# Mutations at the interface of a peptidase minibinder

The starting design was a largely helical, 93-residue minibinder directed against a peptidase.

Target sequence: MSTPPLYGNLVPLDREAHKHLRLKTELPTVDRVAGLNSLFLAVVEFAEACKEFPIVFVRVGEAPTDGSKQAVAPLAVMGLRAGSNLFVKDGKWTGNYVPAYLRRYPFAMARLDQDTDTVAVCYDSEWPGFSVTEGQALFGTDGEPTEFLSNARTFLENFEQESERTRHACQALQELDLLQDMRFEATLGNGEKLDVDGFLAVDEKKLAELPDAKVVELHRNGLLSLLEMHRISMGNMNRLAVQQANQA

Starting binder sequence: MSKLFNGYDFDELVNGSDYFKKNFKEVRKLRKEAEEAYKKGDIEKLKEILKEVKDIKDNIPDGDKDEKEYTEEYLLRKLIKYIAKLIKELFKQ

Folding the sequences together gives this model.
Amino acid sequence: MSTPPLYGNLVPLDREAHKHLRLKTELPTVDRVAGLNSLFLAVVEFAEACKEFPIVFVRVGEAPTDGSKQAVAPLAVMGLRAGSNLFVKDGKWTGNYVPAYLRRYPFAMARLDQDTDTVAVCYDSEWPGFSVTEGQALFGTDGEPTEFLSNARTFLENFEQESERTRHACQALQELDLLQDMRFEATLGNGEKLDVDGFLAVDEKKLAELPDAKVVELHRNGLLSLLEMHRISMGNMNRLAVQQANQA
Amino acid sequence: MSKLFNGYDFDELVNGSDYFKKNFKEVRKLRKEAEEAYKKGDIEKLKEILKEVKDIKDNIPDGDKDEKEYTEEYLLRKLIKYIAKLIKELFKQ
Repeated sequence: MSTPPLYGNLVPLDREAHKHLRLKTELPTVDRVAGLNSLFLAVVEFAEACKEFPIVFVRVGEAPTDGSKQAVAPLAVMGLRAGSNLFVKDGKWTGNYVPAYLRRYPFAMARLDQDTDTVAVCYDSEWPGFSVTEGQALFGTDGEPTEFLSNARTFLENFEQESERTRHACQALQELDLLQDMRFEATLGNGEKLDVDGFLAVDEKKLAELPDAKVVELHRNGLLSLLEMHRISMGNMNRLAVQQANQA
Repeated sequence: MSKLFNGYDFDELVNGSDYFKKNFKEVRKLRKEAEEAYKKGDIEKLKEILKEVKDIKDNIPDGDKDEKEYTEEYLLRKLIKYIAKLIKELFKQ
């Protein structure tokens, strides 16, 4: 995969090359996510997301060679089959919560190899909402970012901070060895068979057997709350399975 | 068993930095060569690399370029400035 999920082609914004570039904000970015069954979810989002989405963990990066645990990241599950998103209907998002990953689209932040002192705002050039004639300008006539672009940059900066907090939280969870490979299987009322695998979830037995001192530690550092919201979220798997069956 | 959830790099999930590293490997290779030459104080090698980068950039069409060609030209322009800065820093010593 050469681009982050949702993105087709990343292009760095440049005040000279893109001085006339605009973004039509009335086009629903939800069309872009209609084929994605899952999206990255920062831990700050768990409290709202757990009400509607299964939240699972997946392995990321290469397996370490030094015996350490492989890194994980949290995803919000939106569909139970590849190419499915049960939160997109008739070009509209049907959930109460919109993941930050979708809200930042079509922009992304990148550190460019050629200039390690510069973090660039990039855009997805395949998004049809970009235009040179219609929409919100990215740059003013003086070549400075507009308020619109500046607000997008601020969102991206906050997203980066929350993503780093998420990386650290997931590192801590892996050090505790509380996650296990998991599989969701169901046969629906319409006869459809679902087999959702390739994710990790909390090992209920290991969690229940934690020493008291460890439970206090997890409460005080906020990890217990994240684990509990993840556990609550797993009830949404059955809800999505019913939605999947009704879609036929 | 990665049927529904494919493997990711964390940075691929979050930001665009891995995209540039993976899709413009020649530019990254030249940057690494320039950094190695700088660490050795090898001004002649830096000048060779600078010329190579400029030649690659000059082969990209001025007009009618697609967005990947635009992005490559952008990255090469940034690399040219970076190498020039490195050469200038070595001359100050």

The binder's N-terminal loop placed L4 near target L80 and V196, and F5 in a hydrophobic patch including target V56, V58, L75 and F199. From the first helix, F10 and V14 rested on target F40, while D11 paired with target R167. Binder Y19 and F20 in the second helix, and Y70, T71 and Y74 in the fifth, lay along the target's N-terminal region.

All structures and effects described here were computed, with predicted complexes judged at their interface, and none was measured. Each design was compared with its parent, the best design up to that point.

## G16Y/R31A/Y74M

Binder G16 grazed target L10 and M109, R31 lay against target D113, and Y74 covered target P12, D14 and L112. Predicted binding was greatly reduced, with no reliable placement of the binder. Tyrosine may have been too bulky for the glycine's site, although either truncation could have contributed.

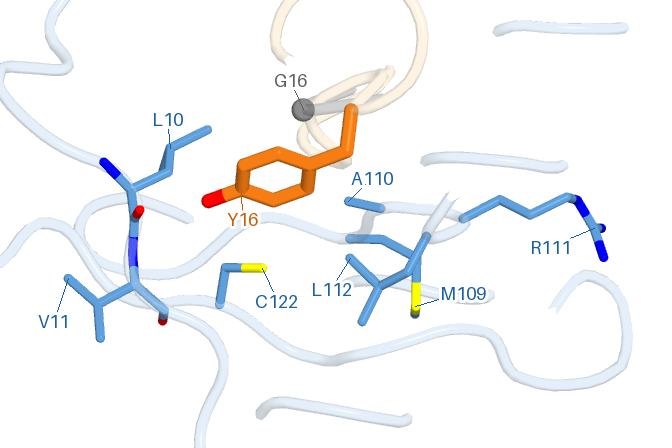
G16Y, overlaid on the parent's pose near target L10 and M109, with the old side chain gray, the new one orange and target residues blue. Only one of the repeated predictions is pictured each time, with dashes for its possible hydrogen bonds; a bond that most other predictions lack is treated as absent in the text.

## F10W/Y70K

Binder F10 contacted target F40, V60, A73 and R167, and Y70 touched target V11, A17 and H18. The pair was expected to hurt, and the pose became uncertain. Removing the tyrosine ring may have left its patch uncovered.

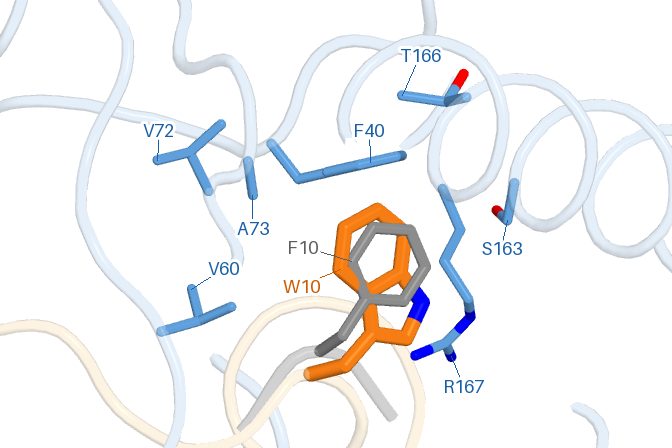
F10W beside target F40, A73 and R167.

## L4Q/K21H/L75S

Binder L4 nestled against target N37, L80 and V196, K21 had no lasting partner, and L75 brushed target L112. The modelled interface deteriorated sharply, leaving no dependable pose. Making both leucines polar plausibly cost hydrophobic packing, at the interface or within the binder.

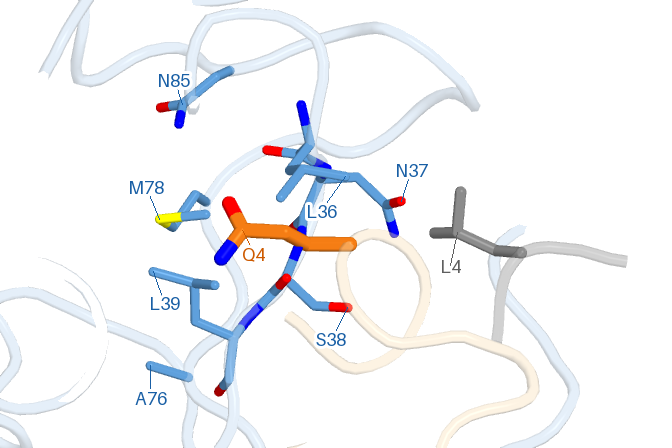
L4Q, overlaid on the parent's pose near target N37 and S38.

## K21L/Y74M

Binder K21 made no persistent target contact, whereas Y74 lay over target P12, D14 and L112. Predicted binding was reduced. No trustworthy pose emerged, so the contacts offered no explanation.

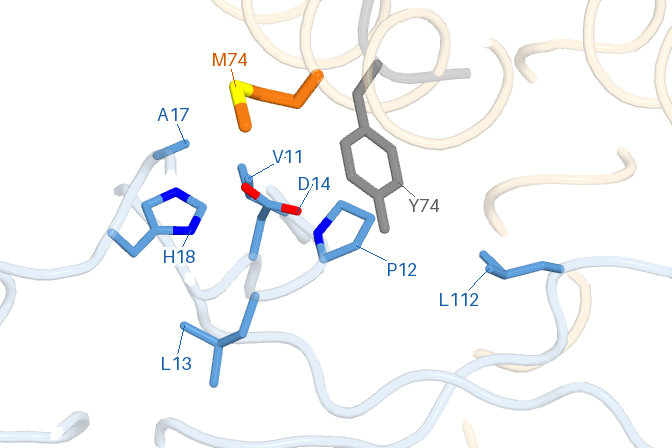
Y74M among target P12, D14 and L112.

## Y19R/K78H

Binder Y19 rested on target S2, T3 and L10 and hydrogen-bonded to target N9, while K78 had no regular partner. These mutations were predicted to destabilize the complex, and its arrangement was unclear. A flexible arginine was probably a poor substitute for a flat ring bearing a hydroxyl.

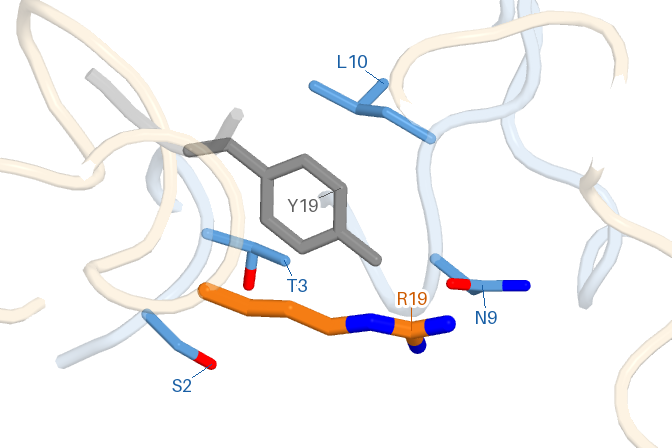
Y19R, overlaid on the parent's pose near target N9 and L10.

## Y74L/L75E

Binder Y74 and L75 both met target L112, the tyrosine also reaching target P12 and D14. The modelled interface deteriorated severely, and the binder found no settled position. Glutamate may have brought an unfavorable charge to a nonpolar contact already thinned by the smaller leucine.

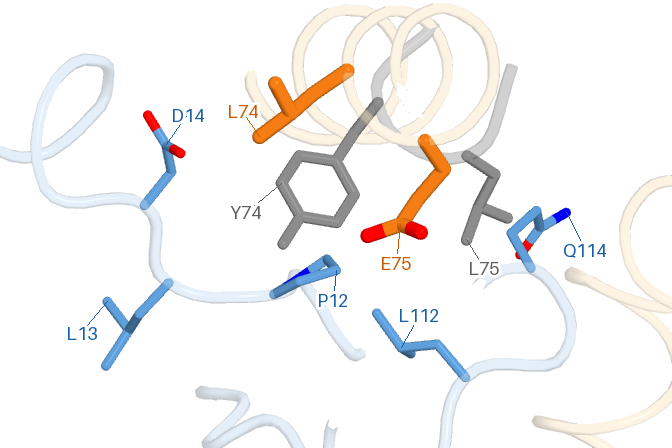
Y74L/L75E, overlaid on the parent's pose near target P12 and L112.

## S17T/E35K

Binder S17 hydrogen-bonded to the backbone of target R111, and E35, in the third helix, had no steady partner. Predicted binding improved, and this design became the parent.

T17 kept the hydrogen bond and added packing against R111, while K35 formed a salt bridge with target D115. The charge reversal probably suited this acidic loop, although neither mutation was tested alone.

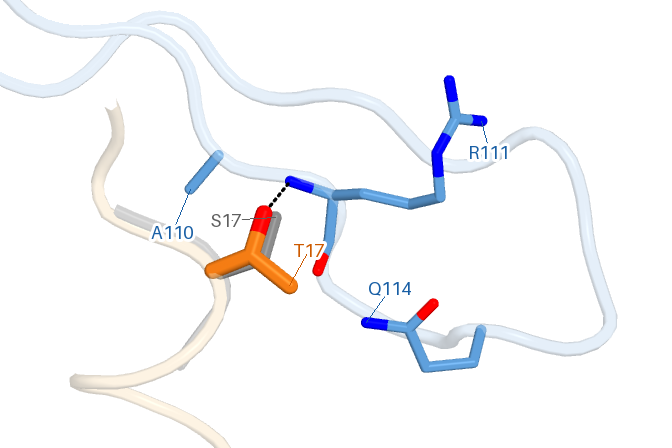
S17T next to target A110, R111 and Q114.

## F10W/Y70K/Y74M

In the new parent, binder F10 contacted target F40, V60, A73, S163 and R167. Y70 touched target V11, P12, A17 and H18 and hydrogen-bonded to the P12 backbone, while Y74 covered target P12, D14 and L112. The modelled interface improved, and all three mutations were carried forward.

W10 retained F40, A73 and R167 and reached target T166, although binder D11 lost its salt bridge. K70 largely withdrew, and M74 spread onto V11, A17 and H18. Methionine thus appeared to fill the space vacated by Y70, which could explain why F10W/Y70K and Y74M had fared poorly apart. However, the parent had also changed since those designs.

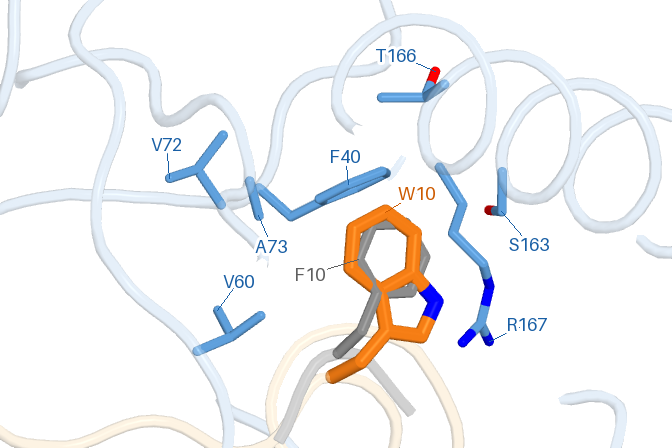
F10W near target F40, T166 and R167.

## F5N/R77E/K78G

Binder F5 occupied the patch around target V56, V58, L75 and F199, R77 paired with target D14, and K78 now lay on target P12 and L112. This combination was predicted to destabilize the complex strongly.

N5 kept only V58 and added a hydrogen bond to the target R59 backbone, and neighboring binder L4 lost contacts. E77 and G78 engaged nothing consistently. One polar bond apparently could not repay the lost packing and charge pairing.

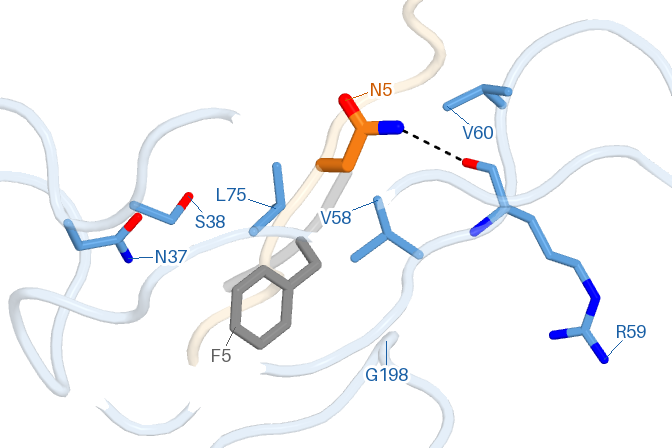
F5N beside target V58, R59 and L75.

## Y19M/K78N

Binder Y19 contacted target T3 and L10 and hydrogen-bonded to target N9, while K78 leaned on target P12 and L112. Predicted binding fell steeply.

M19 held no stable contact, N78 merely brushed target D14, and binder T71 lost its hydrogen bond to the L10 backbone. Together with Y19R/K78H, this suggested that the tyrosine, the lysine or both helped secure the target's N-terminal region.

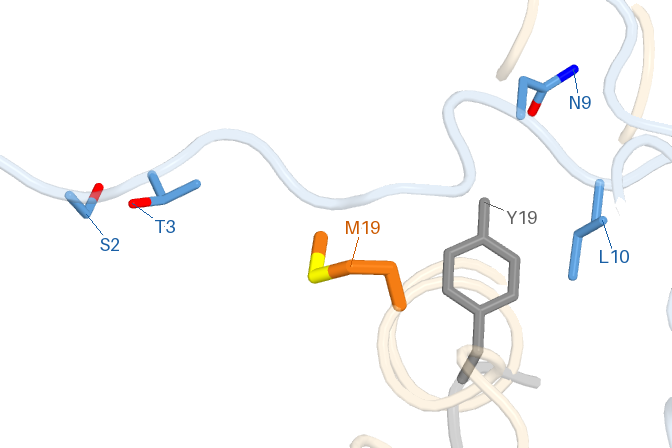
Y19M near target T3, N9 and L10.

## N23L/R31Y

Binder N23 touched target M1, and R31 formed a salt bridge with target D113. The mutations were expected to hurt considerably, and no reliable pose was found. Tyrosine, like alanine earlier, could not supply the positive charge that probably suited D113, though neither was tested alone.

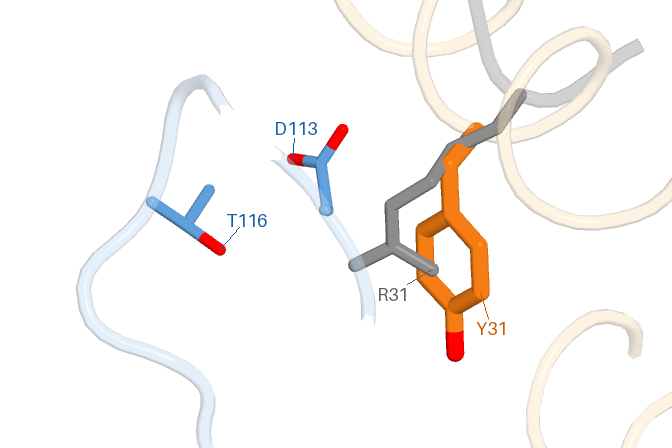
R31Y, overlaid on the parent's pose near target D113 and T116.

## E12D/T71N/M74Y

Binder E12 skimmed target S2 to P5, T71 hydrogen-bonded to target N9 and the L10 backbone, and M74 covered target V11, P12, D14, A17 and H18. The modelled interface deteriorated markedly, with no clear placement. Asparagine may have mismatched the threonine's hydrogen bonds, and tyrosine may not have reproduced the methionine's reach.

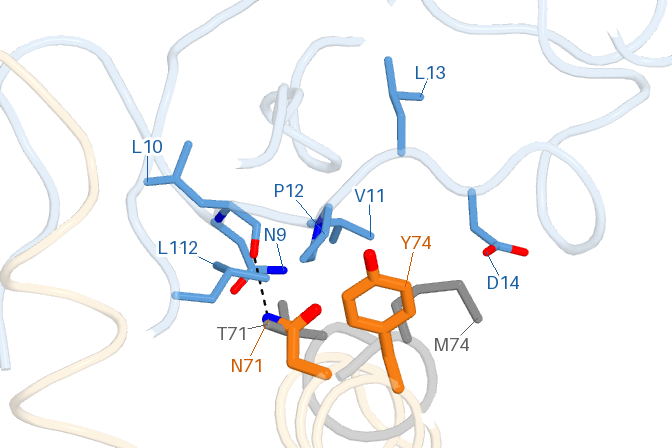
M74Y and T71N alongside target N9, L10 and P12.

## E12D/K70R

Both binder residues were peripheral, E12 grazing target S2 to P5 and K70 grazing target V11 and S125. Predicted binding was much reduced.

D12 kept similar light contacts, R70 had no consistent partner, and binder E67 lost hydrogen bonds to target N9 and S125. A shift of the fifth helix was possible, but the local contacts did not explain so large an effect.

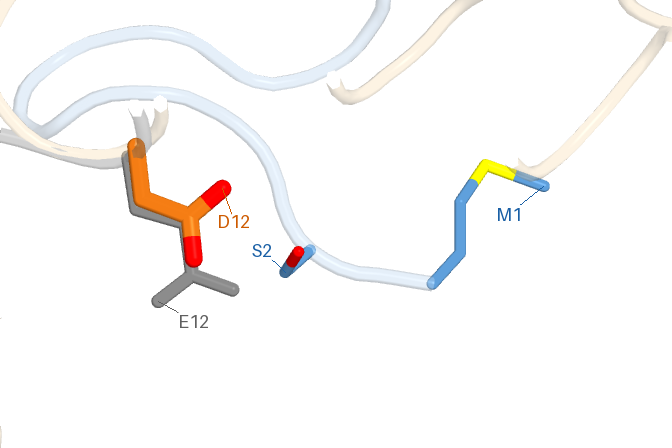
E12D near target M1 and S2.

## W10F/T17E/L75I

Binder W10 contacted target F40, A73, T166 and R167, T17 hydrogen-bonded to the target R111 backbone, and L75 brushed target P12 and L112. The set was predicted to destabilize the complex.

F10 exchanged T166 for target V60, and I75 rested on P12. E17 lay against R111 but hydrogen-bonded to target Q114 instead. The smaller ring or the lost backbone bond could have been responsible.

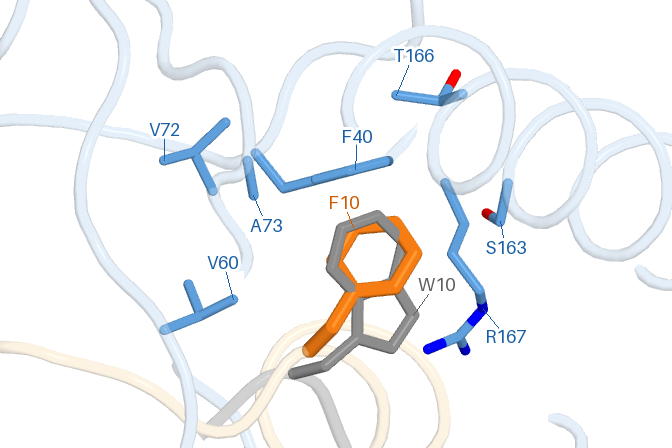
W10F beside target F40, V60 and T166.

## L4I/K21L

Binder L4 sat against target N37, L80, R81, A82 and V196, while K21 only just reached target Q114. The pair was expected to help, and this design replaced the parent.

I4 kept all those neighbors except A82. L21 settled against target R111, D113 and Q114, and binder D18 gained a salt bridge with R111. Removing a positive charge near that arginine while adding nonpolar contact was a plausible benefit. It evidently depended on context, since K21L/Y74M had reduced predicted binding in the starting design.

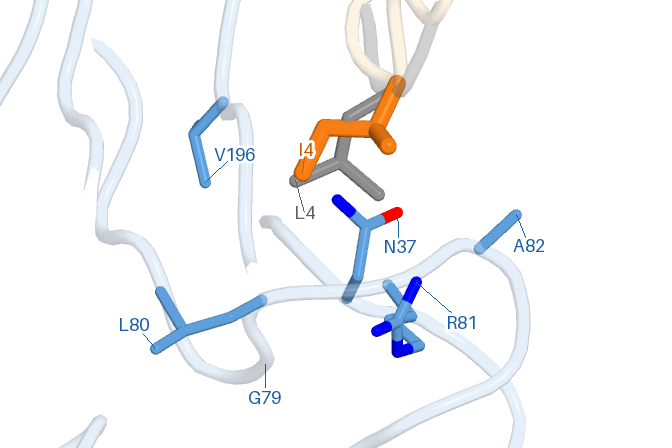
L4I among target N37, L80 and V196.

## D18F/E67D

Binder D18 paired with target R111, and E67 hydrogen-bonded to target N9 and S125 despite lying near the like charge of target E126. The modelled interface deteriorated greatly, and the pose was unresolved. Phenylalanine could not form the salt bridge, and the shorter aspartate may not have reached S125.

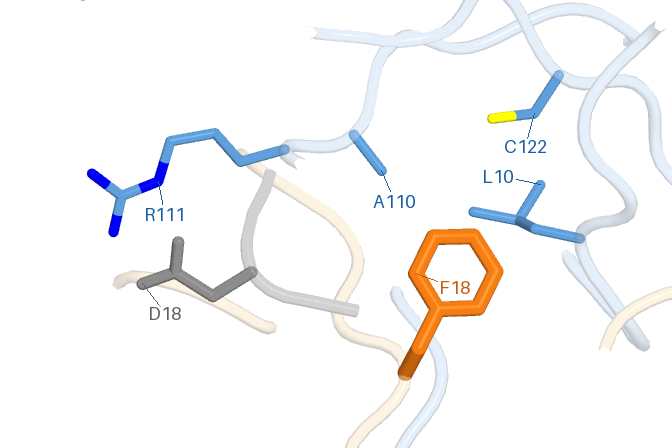
D18F, overlaid on the parent's pose near target A110 and R111.

## M1D/F5L

Binder M1 had no stable target contact, whereas F5 packed against target V56, V58, L75, V77, V196, G198 and F199. Predicted binding was reduced.

D1 remained unengaged, and L5 only skimmed target N37, S38, V58 and L75. The loss therefore most likely arose at position 5, where leucine seemed too small to fill the patch.

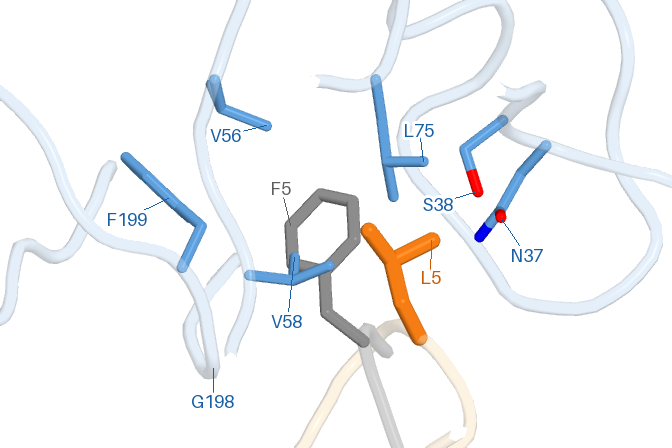
F5L near target V56, V58 and F199.

## The final design and the target's preferences

The best design was the one produced by L4I/K21L, which carried L4I/F10W/S17T/K21L/E35K/Y70K/Y74M relative to the start. Its interface was confidently modelled, and its predicted binding was greatly improved over the starting design.

Final binder sequence: MSKIFNGYDWDELVNGTDYFLKNFKEVRKLRKEAKEAYKKGDIEKLKEILKEVKDIKDNIPDGDKDEKEKTEEMLLRKLIKYIAKLIKELFKQ

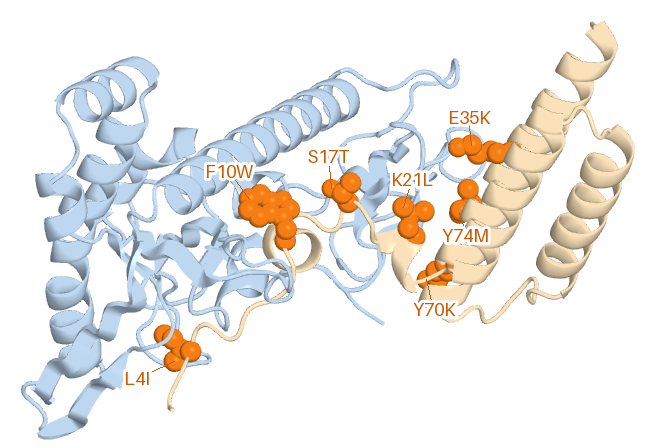
The final complex, with the target pale blue, the binder pale orange and side chains differing from the start as orange spheres.

Because mutations were made in groups, preferences at single positions remained inferences. The predictions favored an aliphatic residue at binder position 4, phenylalanine at 5 for the patch around target V58 and F199, and a large aromatic at 10 against target F40. Along the target's N-terminal region, they favored binder Y19 and T71 for hydrogen bonding, K78 for packing on target P12, and M74 when accompanied by W10 and K70. Binder F20, never mutated, also packed there.

Around target R111, the favored binder residues were threonine at 17, aspartate at 18 and leucine at 21, while positive charges at 31 and 35 complemented target D113 and D115. The predictions argued against polar residues at binder positions 4, 5 and 75, a smaller side chain at 5, bulk at 16, shortened acids at 12 and 67, and removal of the charges facing target R111 and D113.